# Substitutions in a minibinder against an Orf172 domain protein

A tryptophan lies in a loop at almost the very start of the target chain, its broad indole ring offering ample surface to a nonpolar partner. It belongs to a bacterial protein annotated as a bacteriophage T5 Orf172 DNA-binding domain-containing protein, against which a helical minibinder of 71 residues was varied.

Target sequence: MWRYGDAPDADLPPPRVDVVYYLRFDARVKIGTSARPRQRLAAIRHDELLAFEPGDRARERERHIRFAALREGGEWFRADRDLLSFVADLRGDTDPWHAYARWIGDAYRARG

Starting binder: MSEREREREREFEAVFDLLLKRGQPEAIEYVLPYIYKGAKADGVSDAELDAAFKRFLARARANPIYAKYYR

Modelled complex:
Amino acid sequence: MWRYGDAPDADLPPPRVDVVYYLRFDARVKIGTSARPRQRLAAIRHDELLAFEPGDRARERERHIRFAALREGGEWFRADRDLLSFVADLRGDTDPWHAYARWIGDAYRARG
Amino acid sequence: MSEREREREREFEAVFDLLLKRGQPEAIEYVLPYIYKGAKADGVSDAELDAAFKRFLARARANPIYAKYYR
């Protein structure tokens, strides 16, 4: 019988799964990217994680361009209806951390 | 809910208790994929795994050591 807590190999690095993240703080949304979102988001003040999507700097740049009219400084954008609707579609009904865990699990299976 | 599903639910809760007691939030990134792989090998359905992880997130968000990492 497999026991779920048995002998995890803590020496194996996690698979790299780059994400583009969407964080709300007050009336603004930060659009950023990270290969280590847990650590990155812990260092950023936010009220809520709105969504992840798979992607790196190229995907992040595409989103920054798409919502450029909403930019208020740095990587922060006004929480406009169009941006919030886009992000809601990305998230769907799945908790963003749940989605991330699935992508990490899929990447582990691909390693083989 | 079948008795098999109840037994697996209890097993997941025990594993998540152990993970949360370790107090090392970064270690979870190494362990979650391993748990996913092991559970799938034991025939745990995707629905059971999703429900178990949802409960883990709720518990992590209530734990002061982990809460800021799952906000």
């Amino acid at each position: 019988m497999w026991r779920y807590g048995d002998a995890p190999d803590a020496d194996l690095p996690p698979p790299r799964v780059d994400v583009v993240y969407y964080l709300r703080f007050d009336a603004r949304v930060k659009i950023g990217t990270s290969a280590r979102p847990r650590q990155r988001l812990a260092a950023i003040r936010h009220d809520e994680l709105l969504a992840f999507e798979p992607g790196d700097r190229a995907r992040e740049r595409e989103r920054h361009i798409r919502f450029a009219a909403l930019r208020e400084g740095g990587e922060w954008f006004r929480a406009d209806r169009d941006l919030l609707s886009f992000v809601a579609d990305l998230r769907g009904d799945t908790d963003p951390w749940h989605a991330y865990a699935r992508w990490i699990g899929d990447a582990y299976r691909a390693r083989g | 809910m079948s008795e098999r599903e109840r037994e697996r639910e209890r097993e997941f809760e025990a594993v998540f208790d152990l993970l949360l007691k370790r107090g090392q939030p970064e270690a979870i990134e190494y362990v979650l994929p391993y748990i996913y792989k092991g559970a799938k090998a034991d025939g745990v359905s995707d629905a059971e795994l999703d429900a178990a992880f949802k409960r883990f997130l709720a518990r992590a968000r209530a734990n002061p050591i982990y809460a800021k990492y799952y906000r």

All structures and outcomes were computed rather than measured, with each effect judged by comparing predicted interfaces. Every candidate was made from the best design so far, called the template, and compared with it. The first template was the starting binder, which could not be placed reliably on the target.

## P33->K + F53->Y

The candidate carrying P33->K + F53->Y underperformed the template in silico. It exchanged a proline in binder helix 2 for a long, positively charged side chain and added a hydroxyl to a ring in helix 3. Neither design had a dependable pose, so contacts could not explain the loss.

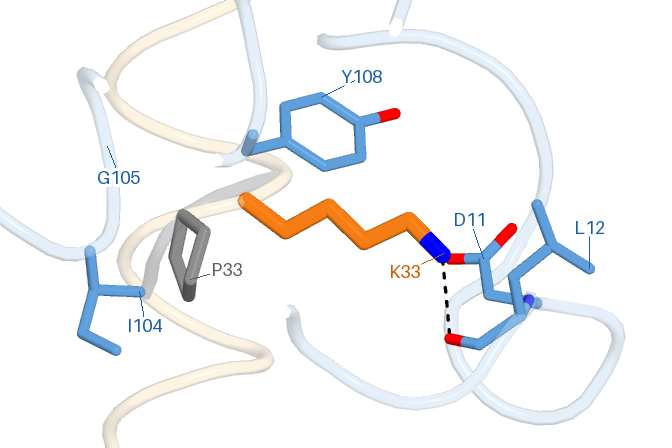
Binder substitution P33->K is shown with the old side chain in gray, the new one in orange, and target D11, L12, I104, G105 and Y108 in blue. Dashes in these pictures mark polar contacts in a single prediction; a bond that most other predictions lack is treated as absent in the text.

## V44->A + K68->R

V44->A + K68->R made no appreciable predicted difference. One substitution trimmed a nonpolar loop residue, and the other preserved a positive charge in helix 4. The binder's placement remained uncertain, and the template was kept.

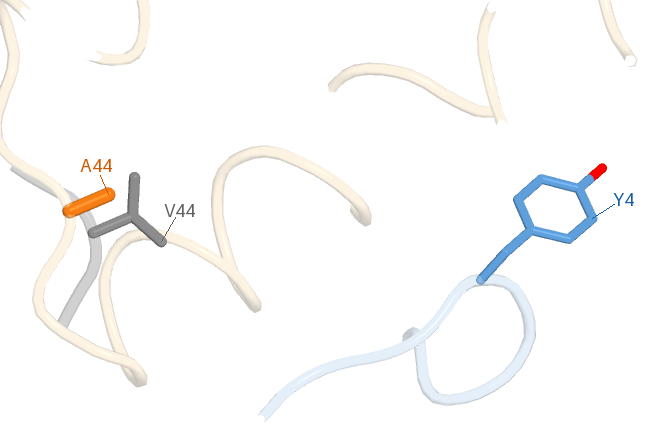
Binder substitution V44->A is shown with target Y4.

## E29->R

A predicted loss followed E29->R. The substitution reversed a charge in helix 2, but with neither design reliably positioned, no particular repulsion could be blamed.

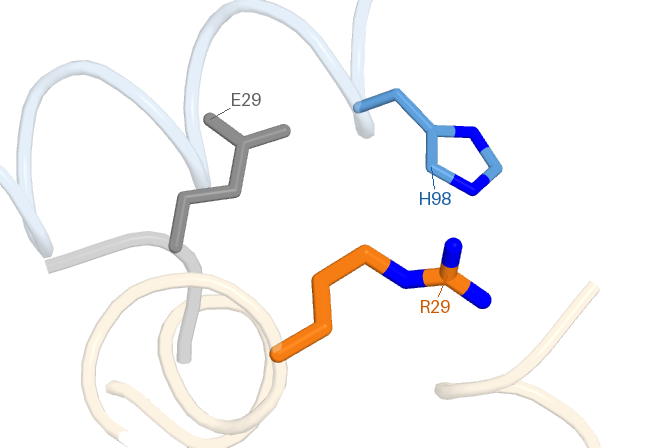
Binder substitution E29->R appears with target H98, the old binder superimposed on the new pose.

## E29->N + Y70->F

With E29->N + Y70->F, the binder underperformed in silico. Helix 2 lost a negative charge and helix 4 lost a hydroxyl. The pose was still unresolved, and the two effects could not be separated.

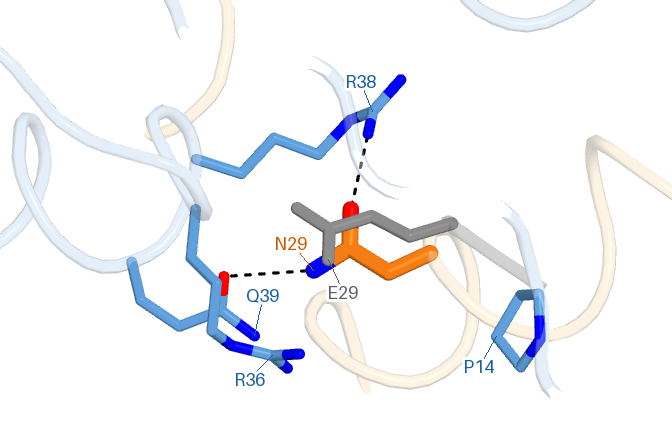
Binder substitution E29->N is drawn with target P14, R36, R38 and Q39.

## K40->Y + Y70->G

K40->Y + Y70->G gave a predicted loss. An aromatic ring was added to helix 2, while another in helix 4 gave way to glycine. Glycine tends to loosen helices, but there were no trustworthy contacts on which to base an explanation.

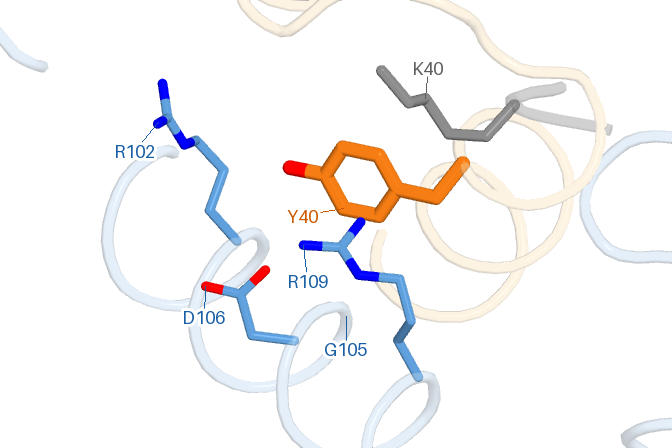
Binder substitution K40->Y is shown with target R102, G105, D106 and R109.

## G38->W

The G38->W candidate was about level with the template in silico and was not carried forward. Replacing the smallest residue with the largest at this position in helix 2 left the binder without a settled pose.

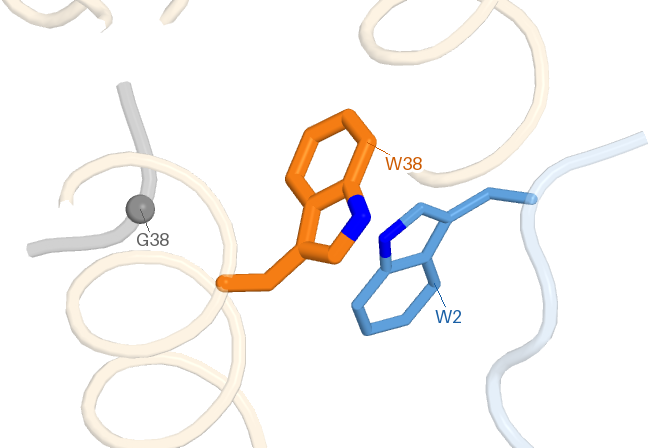
Binder substitution G38->W appears with target W2.

## D42->E

D42->E left the prediction essentially unchanged. It lengthened an acidic side chain in helix 2 by one methylene group. The placement stayed ambiguous, and the starting binder remained the template.

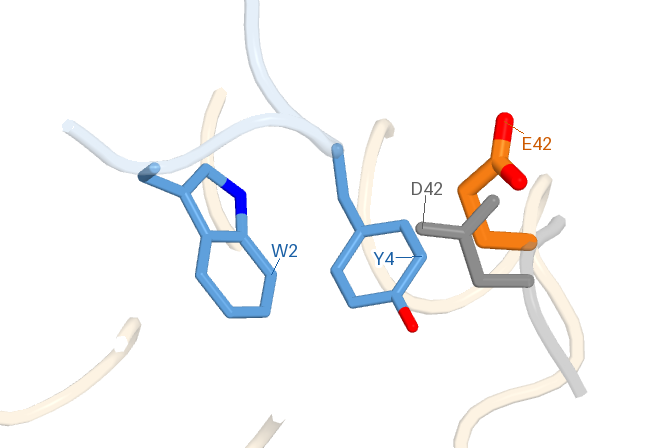
Binder substitution D42->E is drawn with target W2 and Y4.

## P33->G + G38->D

P33->G + G38->D produced a large predicted gain, and this candidate became the template. The binder now took a defined position, with its G33 lying lightly against A101, I104, G105 and Y108 of a target helix and its D38 just reaching target Y4.

Small residues let helices approach closely, so glycine may have suited the surface around target A101 and G105. Removing proline also restored a backbone amide hydrogen within helix 2. However, the substitutions arrived together, and neither could be given the credit alone.

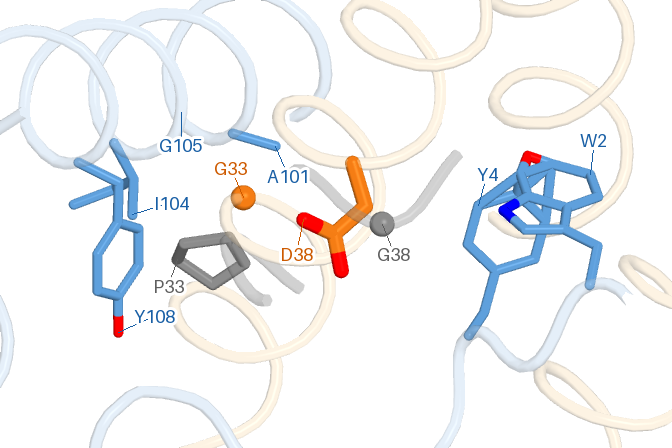
Binder substitutions P33->G + G38->D are shown with target W2, Y4, A101, I104, G105 and Y108.

## G33->L + Y34->F

The combination G33->L + Y34->F underperformed the new template in silico. Previously, binder G33 had faced the target helix and binder Y34 had rested against target P8 and Y108. Afterward, no dependable pose remained. Leucine may have crowded the helix, although the missing tyrosine hydroxyl could also have mattered.

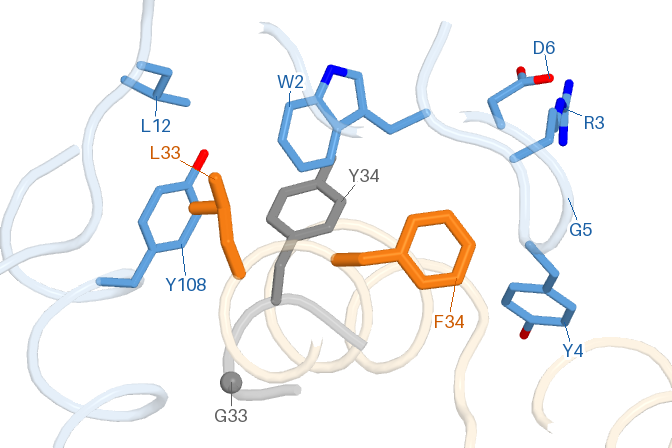
Binder substitutions G33->L + Y34->F appear with target residues including W2, Y4, D6, L12 and Y108.

## G33->K + D38->G

G33->K + D38->G resulted in a predicted loss. Binder K33 lay against target L12 and Y108 and hydrogen-bonded to the L12 backbone, while G38, like the aspartate before it, only grazed target Y4.

The whole binder shifted. Its E29 left target W97 and Y100 for P14, its Y30 left target I104 for P8, and its L19 also met P8. The new contacts apparently did not compensate for those surrendered.

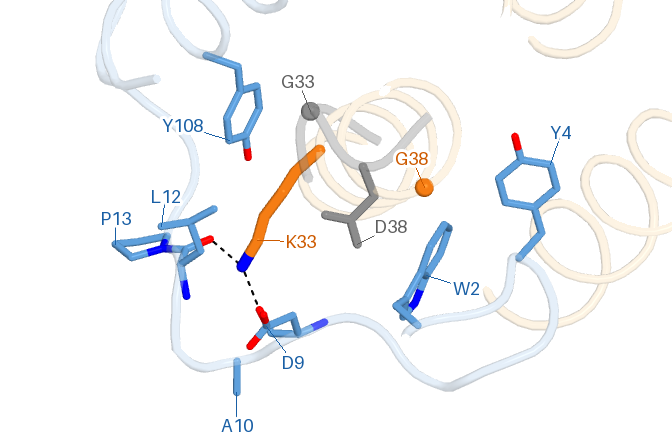
Binder substitutions G33->K + D38->G are drawn with target residues including Y4, L12 and Y108, the old binder superimposed on the new pose.

## G33->L + R71->K

The candidate with G33->L + R71->K underperformed in silico. Binder L33 pressed against target P14 and Y108. At the binder's end, K71 contacted target H46 and hydrogen-bonded to its backbone, where arginine had only skimmed H46 through L49.

The pose moved again. Binder Y30, Y36 and K54 gained contacts with target P8, G105 and H98, respectively, but binder E29 lost W97 and Y100, and Y30 lost I104. Every candidate that enlarged G33 had thus disturbed the pose, suggesting limited room there, although each carried a second substitution.

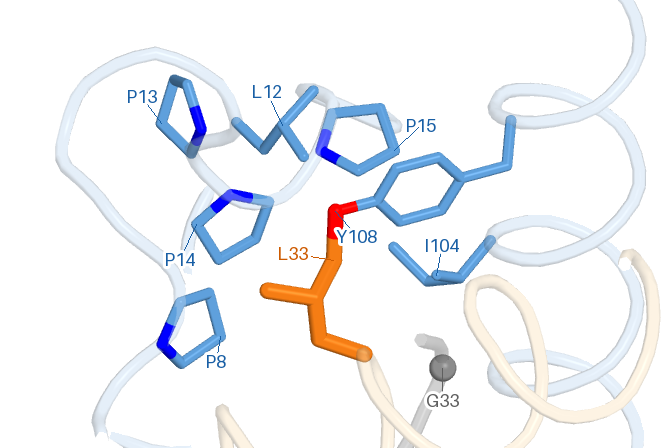
Binder substitution G33->L is shown with target residues including P8, P14, I104 and Y108.

## L49->F

L49->F brought a predicted loss. Neither side chain at this helix 3 position touched the target consistently, and binder Y36 gained a contact with target G105. The contacts did not account for the result, though the larger ring may have strained the binder's own packing.

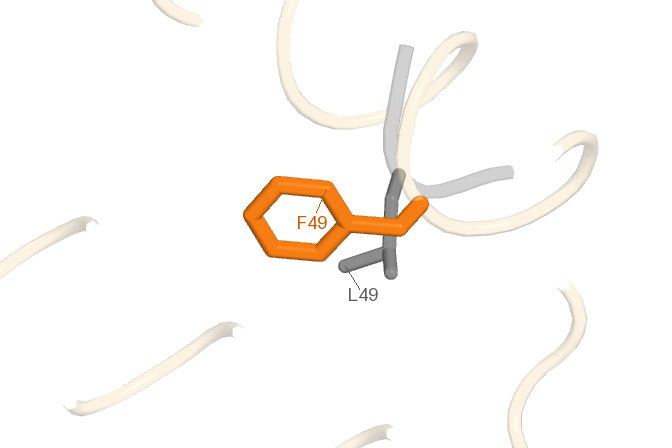
Binder substitution L49->F is shown, with no target residue near enough to draw.

## F12->I + P25->Y

In silico, F12->I + P25->Y underperformed the template. In binder helix 1, F12 had lain against target W2 and Y4, whereas isoleucine made no lasting contact. Binder position 25 kept its hydrogen bond to target R38, made through the binder backbone. The lost aromatic packing was a plausible cause, but it was not tested alone.

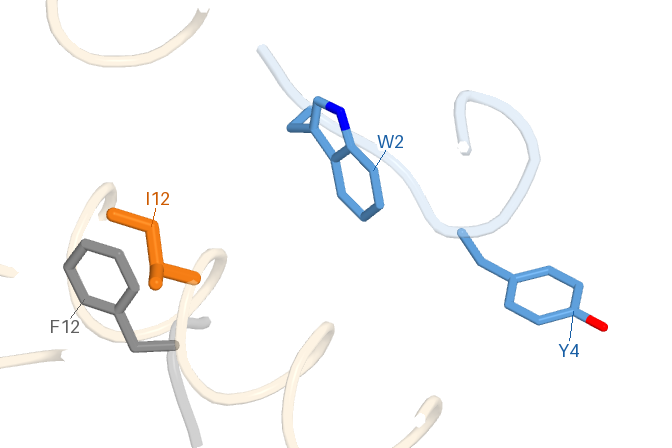
Binder substitution F12->I appears with target W2 and Y4.

## D38->P + R61->K

A predicted loss accompanied D38->P + R61->K. In the template, binder D38 had brushed target Y4, and R61 in helix 3 had formed a salt bridge with target D95. The candidate could not be placed reliably. Proline may have distorted helix 2, or lysine may have been a poor replacement for arginine's broad guanidinium group.

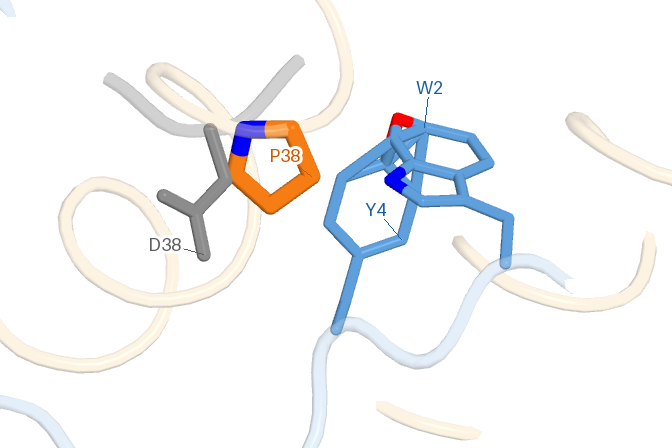
Binder substitution D38->P is drawn with target W2 and Y4, the variant superimposed on the earlier design's pose.

## Y30->F

Y30->F outperformed the template in silico and was carried forward. The helix 2 ring contacted target P14 and I104 both before and after, while binder F53 lost a contact with target A101. Because only a hydroxyl was removed, a reasonable inference is that these nonpolar neighbors favored a ring with no polar group to bury.

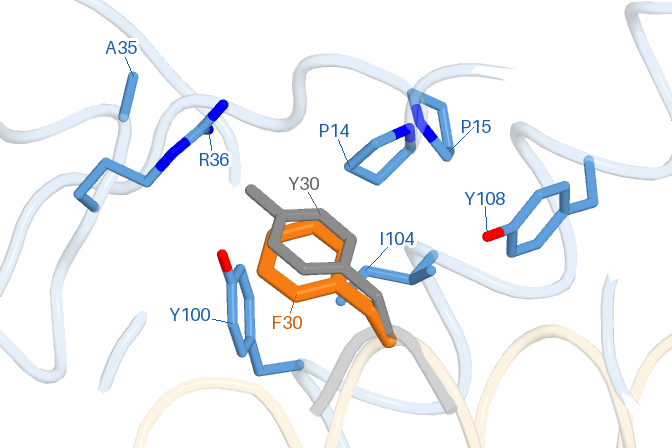
Binder substitution Y30->F is shown with target residues including P14, P15, R36, Y100 and I104.

## D46->L + L57->G

D46->L + L57->G led to a predicted loss. Binder position 46 stayed at the fringe of target R102, while position 57 gave up a marginal contact with target D95. Elsewhere, binder Y69 gained target A42 and binder Y70 lost target W97. Glycine within helix 3 may have weakened the support for helix 4, although the leucine could have contributed.

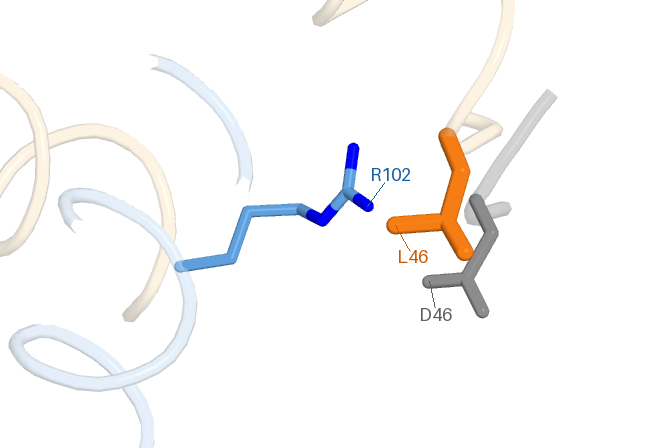
Binder substitution D46->L appears with target R102.

## I35->F + Y36->Q

The I35->F + Y36->Q candidate underperformed by a wide margin in silico. Binder I35 had lightly touched target W2, and binder Y36 had spread across target H98, A101 and R102. With both changed, the pose became uncertain. Glutamine may have failed to replace the flat tyrosine surface, phenylalanine may have been too bulky near W2, or both.

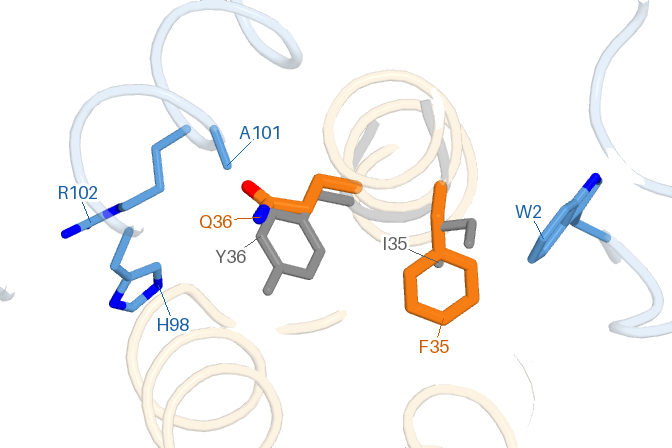
Binder substitutions I35->F + Y36->Q are drawn with target W2, H98, A101 and R102.

## E29->N

On its own, E29->N caused a large predicted loss. Binder E29 had formed a salt bridge with target R38 while lying against W97, Y100 and A101, and the asparagine variant had no reliable pose. Asparagine is neutral and shorter than glutamate, so charge, reach or both probably mattered. Here the effect could be assigned to a single position.

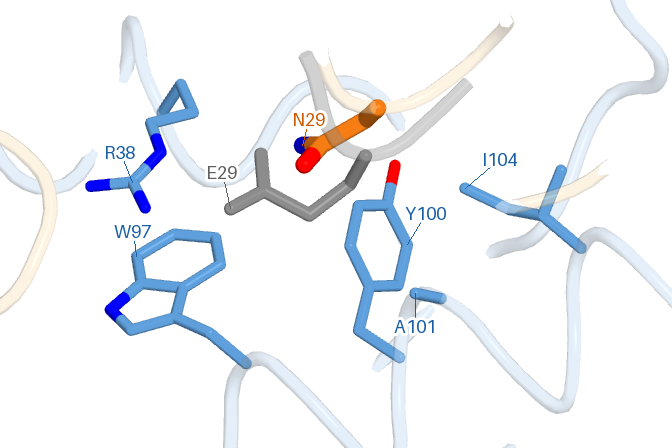
Binder substitution E29->N is shown with target R38, W97, Y100, A101 and I104, the variant superimposed on the earlier design's pose.

## R8->I + Y34->W

R8->I + Y34->W yielded a predicted gain, and both substitutions were retained. Binder R8 had contacted target W2, but I8 had no consistent partner. Binder W34 kept the tyrosine's contacts with target P8 and Y108 while losing A7.

Elsewhere, binder V31 met target W2, and binder K40 came against target R109 despite their like charges. Binder Y69 and Y70 lost their packing against target R38, and Y70 also lost its hydrogen bond to it. The larger indole may have covered P8 and Y108 more fully, but these mixed changes did not establish which substitution helped.

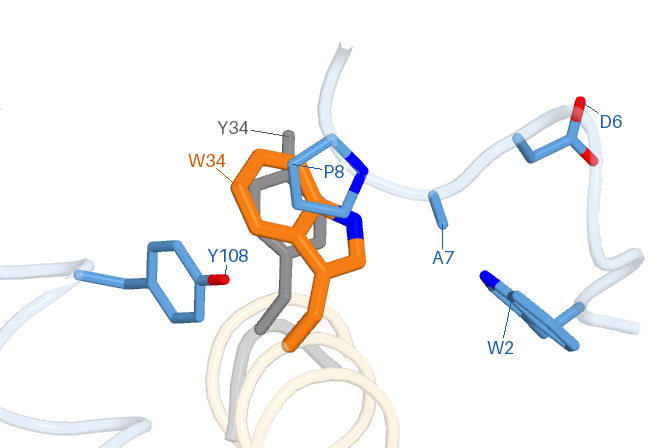
Binder substitution Y34->W appears with target W2, D6, A7, P8 and Y108.

## R8->I + Y30->F + P33->G + Y34->W + G38->D

The best design overall carried these five substitutions. It far outperformed the starting binder in silico, and its interface was predicted with confidence.

Final binder: MSEREREIEREFEAVFDLLLKRGQPEAIEFVLGWIYKDAKADGVSDAELDAAFKRFLARARANPIYAKYYR

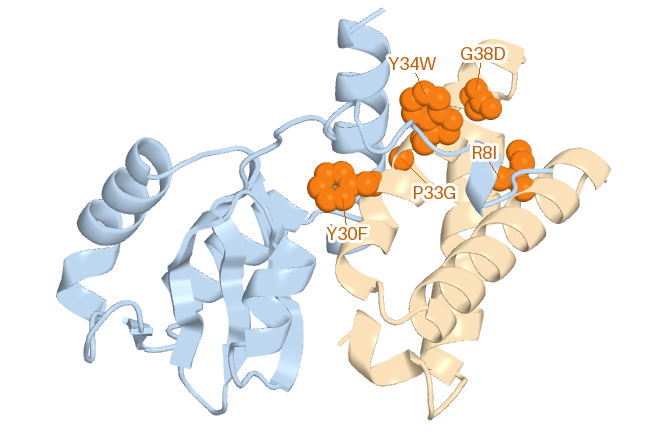
The whole final complex is shown with the target in pale blue, the binder in pale orange, and side chains that differ from the start as orange spheres.

## What the predictions favored

Binder helix 2 carried the center of the modelled interface. The clearest preferences, each isolated by a single substitution, were for glutamate at position 29, paired with target R38 beside W97 and Y100, and phenylalanine at position 30, against target P14 and I104. Paired substitutions gave less direct support for glycine at 33, a large aromatic ring at 34 against target P8 and Y108, and retention of binder I35 and Y36 beside target W2 and R102. Binder D38 and I8 accompanied gains, but their own contributions remained unknown.

Other contacts surrounded this center, most of them never tested individually. Binder E11, V15 and V31 joined I35 around target W2, and binder L18 met target Y4. In helix 3, binder D50 and R61 supplied charges complementary to target R102 and D95, while nonpolar F53 and L57 lay against target H98. Near the binder's end, Y70 contacted target W97, and Y69 and R71 made hydrogen bonds involving backbone atoms, the first with target R38 and the second with H46 and L49.

The predictions disfavored replacing binder E29 with a shorter, neutral residue, and enlarging L49 even though it lay away from the target. They also disfavored candidates that put a long side chain at 33, removed the ring at 12 or 36, or introduced proline at 38 or glycine at 57. Overall, they favored a closely fitting helix with an acid facing target R38 and aromatic rings against target P8 and P14, and they did not reward extra contacts that came with a displaced pose.